Side-chain substitutions in a minibinder against peptide chain release factor N(5)-glutamine methyltransferase

The target, from Actinomycetota: MRSAGIDRPVAVDLGTGSGAIGLSIAVEVERAEVWITDASADALVVARSNLTGIGRAATRVQVAEGSWFEALPEDLVGAVDVIVSNPPYVALSDEVEDIVREWEPQSALFAGEDGLDDIRMILEDAPAWLRPGGVLILEMDPGQLETASELARSFGFVGIETHADLAGRDRALIVRRAS

The starting 67-residue minibinder: MVFKKFFKKVKSPTLRQAIIELLEEYAKVYGEEYEIEITDDISLEDLRKVFEKYFGSQLSIIKEVLN

Computed backbone of the complex, before any changes:
């Protein structure tokens, strides 16, 4: 738990897309410094446009282009309180269904053979960026949660929880960096 | 069809637009059905209720950690 008056807490929204999650954090948590990142310059044009609409909270938002943690400055190493991300979830094997997905960009839907490549990389790298006791929140397909929990444990995370959205489907993995 | 919503895009940047775009992507990627009609004139308060319905537990945890 972060004490008032020590430092501003730091949140990171990896793969921010439109900016909705990161911008909401900045609006809802007056003290927070927020980084919103995406590898897509086009996504960040959208996110920057949306940033202009949140008033003074915009002064606490940093926008960075880059692949996952490569977008972040080195001075955030070990200093991040919360990382949130909703990486792509569709595994290549899901393409063998009869459903044609011509309207979906292929790169946006695929994350390796088991659909976990991005999740695995985030779980592996996040501990270096989080402060001790810091939290990583990952949204994913419900079918991936058990495997992702096992991966998180293997990378040393503790306090591993899964949470459902209000539609009743488990979609979030919440884990903490050990001391 | 997994998702049926009436949408009208807002041209100017806003938090409300960012949330609408996320919810549209959420519906496309996860196949969820939204129970609240999202229109161009939806209030930010009502839009936050929809957002909290689908992301509220994560947002609550984030606020607890950051406060």
């Amino acid at each position: 738990m972060r004490s008032a008056g020590i430092d501003r807490p730091v949140a990171v929204d990896l793969g921010t897309g439109s900016g909705a999650i990161g911008l909401s954090i900045a609006v809802e948590v007056e003290r927070a410094e927020v980084w919103i990142t995406d590898a897509s310059a086009d996504a960040l044009v959208v996110a920057r446009s949306n940033l202009t609409g949140i008033g003074r909270a915009a002064t606490r938002v940093q926008v960075a282009e880059g692949s996952w943690f490569e977008a972040l400055p080195e001075d955030l190493v070990g200093a991040v309180d919360v990382i949130v991300s909703n990486p792509p979830y569709v595994a290549l094997s899901d393409e063998v269904e009869d459903i044609v997905r011509e309207w979906e960009p292929q790169s946006a839907l695929f994350a390796g053979e088991d659909g976990l490549d991005d999740i695995r990389m985030i779980l592996e790298d996040a501990p270096a960026w989080l402060r001790p006791g810091g939290v990583l929140i990952l949204e994913m397909d419900p079918g991936q949660l058990e495997t992702a929990s096992e991966l998180a444990r293997s990378f040393g995370f503790v306090g591993i929880e899964t949470h459902a959205d209000l539609a009743g489907r488990d979609r979030a993995l919440i884990v903490r960096r050990a001391s | 069809m997994v998702f049926k919503k009436f949408f009208k895009k807002v041209k100017s940047p806003t938090l409300r637009q960012a949330i609408i775009e996320l919810l549209e992507e959420y519906a496309k990627v996860y196949g969820e059905e939204y129970e609240i009609e999202i229109t161009d004139d939806i209030s930010l308060e009502d839009l936050r209720k929809v957002f909290e319905k689908y992301f509220g537990s994560q947002l609550s945890i984030i606020k607890e950690v950051l406060n």

In the starting model, the binder's second helix lay against target Ser18, Ala20, Ile21 and Asn50. Its third helix covered a hydrophobic patch that included target Ile25, Val82, Ile137 and Ile174, and also reached the loop carrying target Leu166 and Ala167. All structures and binding outcomes here were computed predictions, and none was measured in an experiment.

1. The first mutant changed binder Ile19 to Leu, in the second helix, where the isoleucine only grazed target Ala20 and Ser24. It ranked worse than the start. The calculation could not place the mutant reliably, and such light original contacts did not explain the loss.

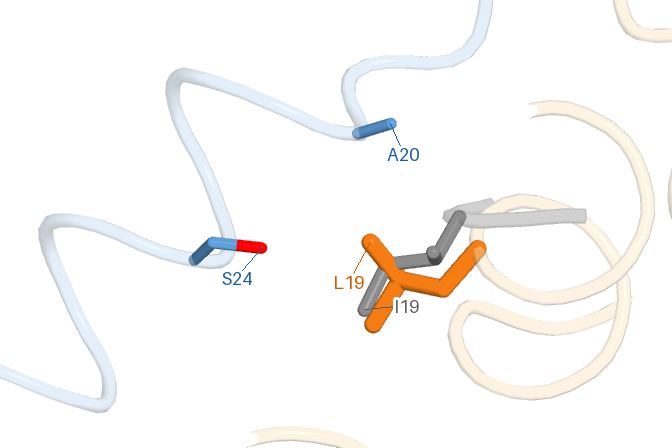
Binder Ile19 to Leu, with the old side chain in gray, the new one in orange, and target Ala20 and Ser24 in blue. These views use one predicted model apiece and draw its polar contacts as dashes; the text counts only contacts that most of the models share.

2. Binder Ser57 to Leu replaced a third-helix residue that made only marginal contact with target His163 and Ala164. This mutant came out behind the start in the prediction. No dependable binding mode emerged, perhaps because a small polar side chain suited the edge of that target strand better than a bulky hydrophobic one.

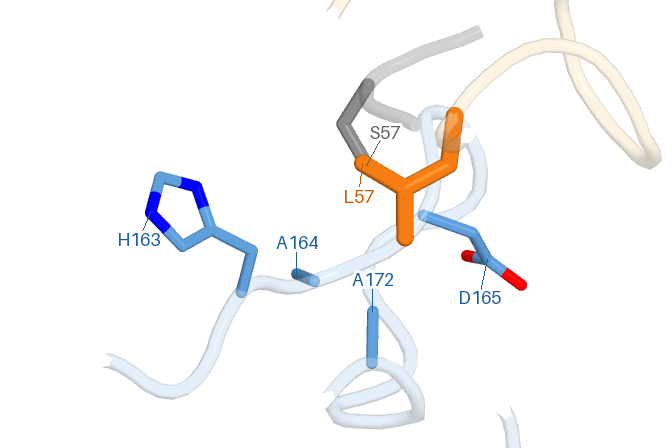
Binder Ser57 to Leu, beside target His163, Ala164, Asp165 and Ala172.

3. At the end of the third helix came binder Leu66 to Tyr. The leucine had nestled against target Pro9, Val29 and Val82. The calculation disfavored the substitution and left the binder's placement uncertain. A rigid ring with a polar tip was probably a poor match for this aliphatic patch.

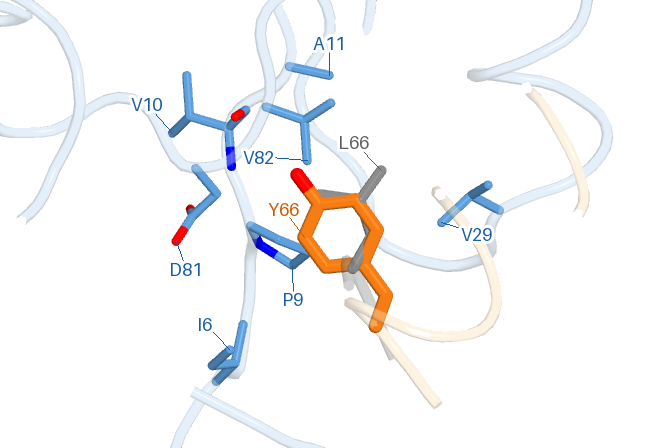
Binder Leu66 to Tyr, among target residues including Pro9, Val29, Asp81 and Val82.

4. Binder Ala18 to Thr altered a second-helix residue that rested on target Ala20 and Asn50 and made a backbone hydrogen bond to target Ser18. The mutant ranked worse than the start and gave no trustworthy complex. Threonine branches at its beta carbon, which may have crowded this close approach or strained the helix.

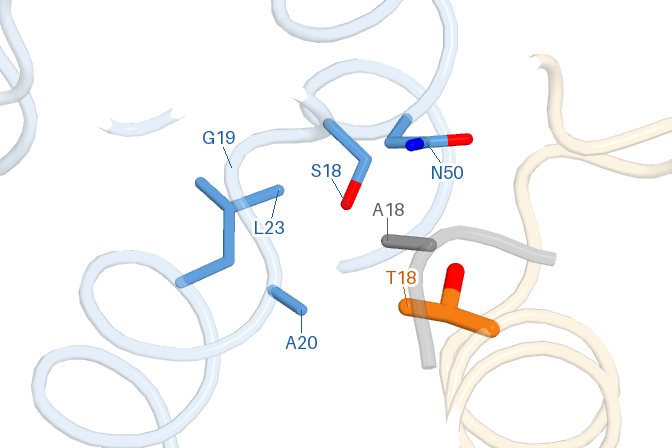
Binder Ala18 to Thr, near target Ser18, Ala20, Leu23 and Asn50.

5. Binder Ala18 to Val replaced the same methyl group next to target Ala20 and Asn50. In the prediction it came out behind the start, with no settled orientation. Valine has roughly threonine's shape without the hydroxyl, so the pair pointed to branched bulk as the likely problem.

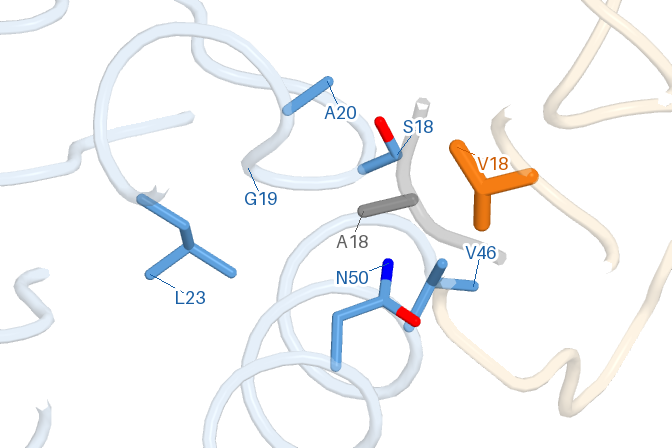
Binder Ala18 to Val, near target Ser18, Ala20, Val46 and Asn50.

6. Binder Ala18 to Ser again changed the residue facing target Ser18, Ala20 and Asn50. It ranked better and became the running best. The new serine hydrogen-bonded to target Asn50, and the binder shifted, bringing its Met1 onto target Glu28 and its Phe6 onto target Ser24 and Glu28. Binder Gln58 and Ile62 meanwhile left target Ile137. Serine probably offered a polar partner for the asparagine without the branching of threonine or valine.

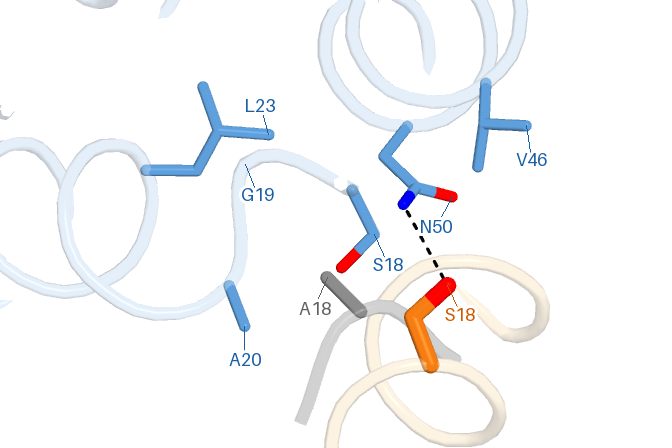
Binder Ala18 to Ser, near target Ser18, Ala20, Val46 and Asn50.

7. Binder Ile19 to Leu was repeated on the serine-containing design, where the isoleucine now sat against target Ala20. The calculation strongly disfavored it, and the complex was poorly defined. Since the two residues are isomers, both results at this position suggested that side-chain shape mattered beyond hydrophobicity alone.

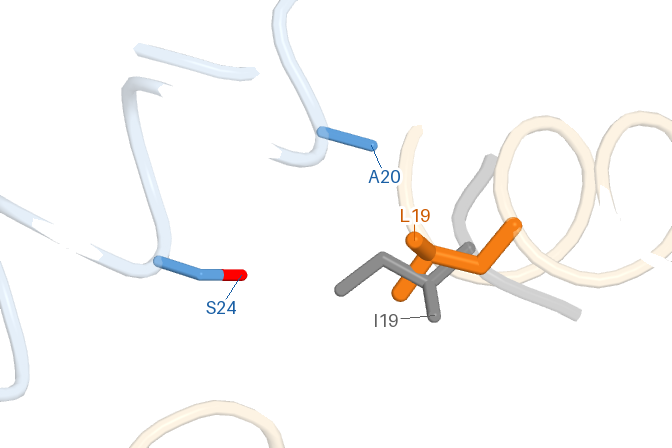
Binder Ile19 to Leu, with target Ala20 and Ser24.

8. In the first helix, binder Phe6 to Ile exchanged the ring lying on target Ser24 and Glu28 for a branched aliphatic group. This mutant came out far behind the running best, with no reliable placement in the prediction. Isoleucine may have lacked the reach and flat face needed to cover that target helix.

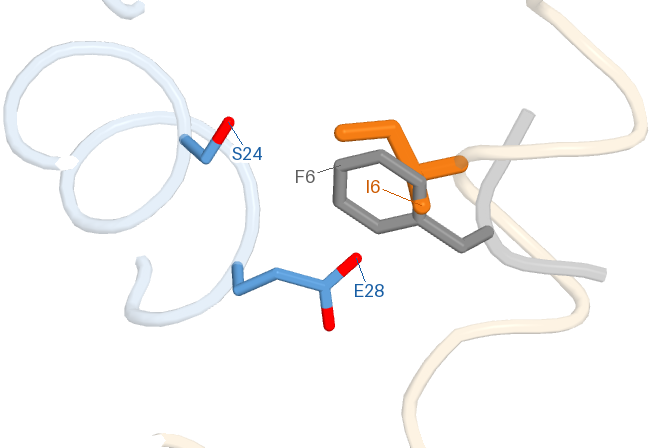
Binder Phe6 to Ile, overlaid on the earlier design's pose, with target Ser24 and Glu28.

9. Binder Lys53 to Glu reversed a charge in the third helix, where the lysine leaned on target Asp165 and Leu166. The mutant ranked far better and was carried forward. The glutamate formed a salt bridge with target Arg169, touched target Ala167 and shared a main-chain hydrogen bond with target Leu166. The binder also shifted: its Phe3 met target Ser24, and its Lys4 and Lys5 made backbone hydrogen bonds to target Glu28, while its Met1, Lys9 and Ser12 gave up contacts. An acid plausibly suited this arginine-bearing loop, although the repositioning may have contributed too.

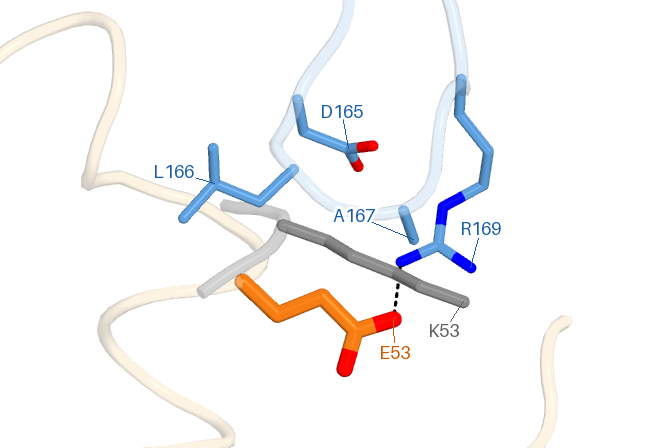
Binder Lys53 to Glu, beside target Asp165, Leu166, Ala167 and Arg169.

10. Next was binder Phe6 to Gln. By now the phenylalanine covered target Leu23, Ser24, Val27 and Glu28, with a backbone hydrogen bond to that glutamate. The substitution was heavily disfavored by the calculation. It produced no credible binding mode, probably because a flexible polar amide could not replace the ring's nonpolar surface.

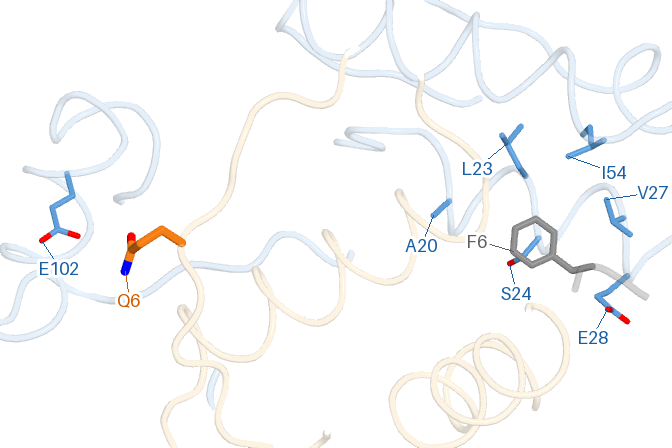
Binder Phe6 to Gln, overlaid on the earlier design's pose, with target residues including Leu23, Ser24, Val27 and Glu28.

11. Binder Phe6 to Tyr added a hydroxyl to the same ring on target Leu23, Ser24, Val27 and Glu28. It ranked far worse than the running best. The binder moved, leaving the tyrosine against target Val27 and Ile54. Binder Lys4 and Lys5 lost their backbone hydrogen bonds to target Glu28, and Lys5 its salt bridge to target Glu30. The original site apparently could not accommodate the hydroxyl, so aromatic character alone was not enough.

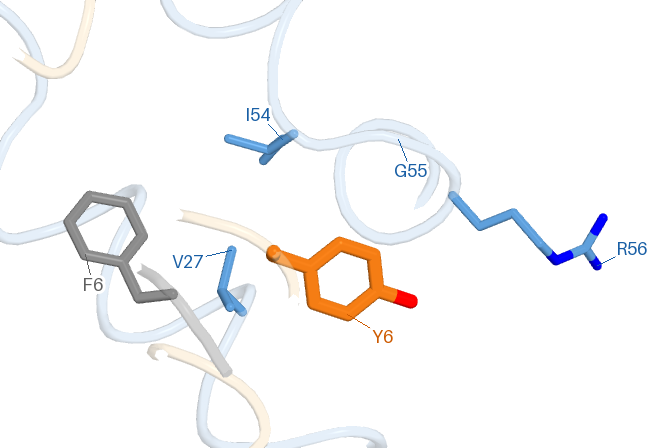
Binder Phe6 to Tyr, with the old binder overlaid on the new pose, near target Val27, Ile54, Gly55 and Arg56.

12. Binder Leu66 to Pro changed the residue then contacting target Pro9, Val29, Asp81 and Val82. The prediction put it far behind, and no well-defined complex resulted. Proline is shorter and lacks the backbone NH used in helices, so it likely filled the patch poorly and disturbed the helix end.

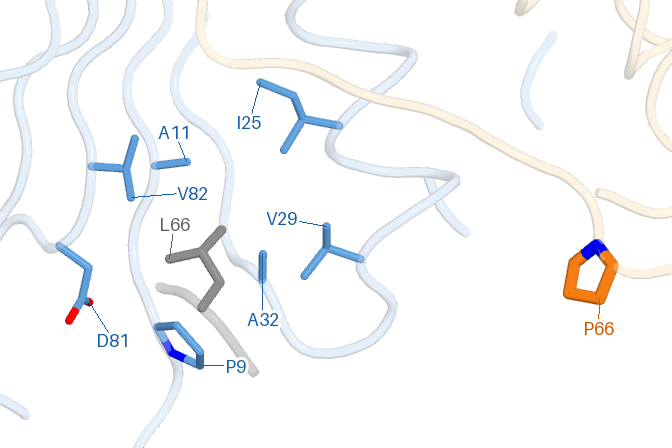
Binder Leu66 to Pro, overlaid on the earlier design's pose, with target residues including Pro9, Val29, Asp81 and Val82.

13. Binder Glu32 to Asp shortened a loop residue that lay against target Arg169 and formed salt bridges with it and target Arg171. The calculation favored this mutant, which became the running best. Aspartate kept those interactions. Elsewhere, binder Leu22 gained contact with target Pro88 and binder Tyr54 with target Arg169, while binder Tyr26 lost its packing against target Asn86 and binder Gln58 its hydrogen bond to target Glu139. The shorter acid may have held the same charge pairing with less flexibility, but the contacts did not settle the cause.

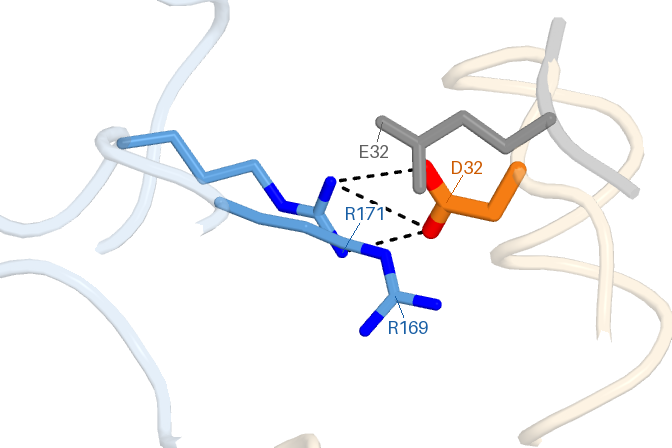
Binder Glu32 to Asp, with target Arg169 and Arg171.

14. Binder Gly56 to Leu added a side chain in the third helix, where glycine had just skimmed target Leu166. It came out far behind in the prediction. The leucine did settle against that residue, but binder Leu22 lost target Ile21 and Pro88, and binder Phe51 lost target Ser24. The extra bulk seemed to buy a local contact at the expense of more central packing.

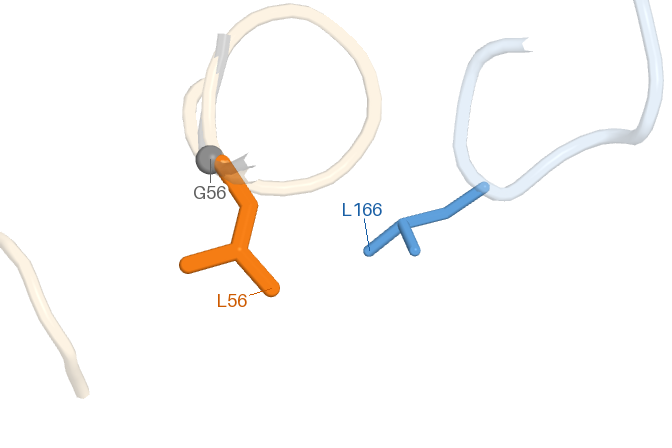
Binder Gly56 to Leu, with target Leu166.

15. Binder Asn67 to Glu changed the C-terminal residue, which lightly brushed target Val29 and Arg31. The mutant ranked about level with the running best and was not kept. The glutamate made only glancing contact with target Glu28, Val29 and Arg31, forming no salt bridge. Binder Leu22 and Glu25 lost target Pro88, and binder Tyr54 lost target Arg169, at no evident net cost. The terminus was probably too peripheral for its charge to matter much.

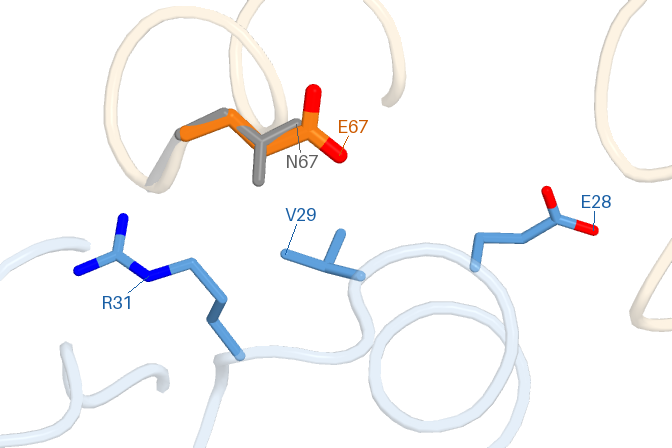
Binder Asn67 to Glu, with target Glu28, Val29 and Arg31.

The best design overall was mutant 13, which combined binder Ala18 to Ser, Lys53 to Glu and Glu32 to Asp. It ranked far better than the start, and its interface was predicted with confidence.

Its sequence: MVFKKFFKKVKSPTLRQSIIELLEEYAKVYGDEYEIEITDDISLEDLRKVFEEYFGSQLSIIKEVLN

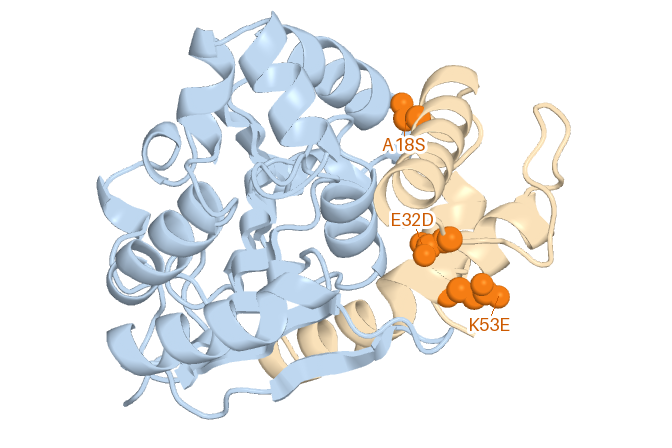
The final complex, with the target in pale blue, the binder in pale orange, and the side chains that differ from the start as orange spheres.

Against this target, the predictions favored closely fitted hydrophobic side chains with specific polar contacts around them. Binder Phe6 covered the helix bearing target Leu23 and Val27, and was strongly preferred to Ile, Gln or Tyr. Binder Leu66 was preferred to Tyr or Pro, and binder Ile19 to Leu. Binder Leu22, Phe51 and Phe55 gathered around target Ile21, while binder Ile61, Ile62 and Val65 lay on the target's hydrophobic strands, although none of these was varied.

For the polar contacts, the predictions favored a small hydroxyl side chain at binder position 18, facing target Asn50, and acids near the target's Arg169 and Arg171: Asp at binder position 32 and Glu at 53. Of those acids, only Asp32 held salt bridges in the final model, with Glu53 bonded through its backbone to target Leu166. The calculation argued against beta-branched residues at binder position 18 and against leucine's bulk at binder positions 56 and 57, even though the small residues there had scarcely contacted the target when they were replaced.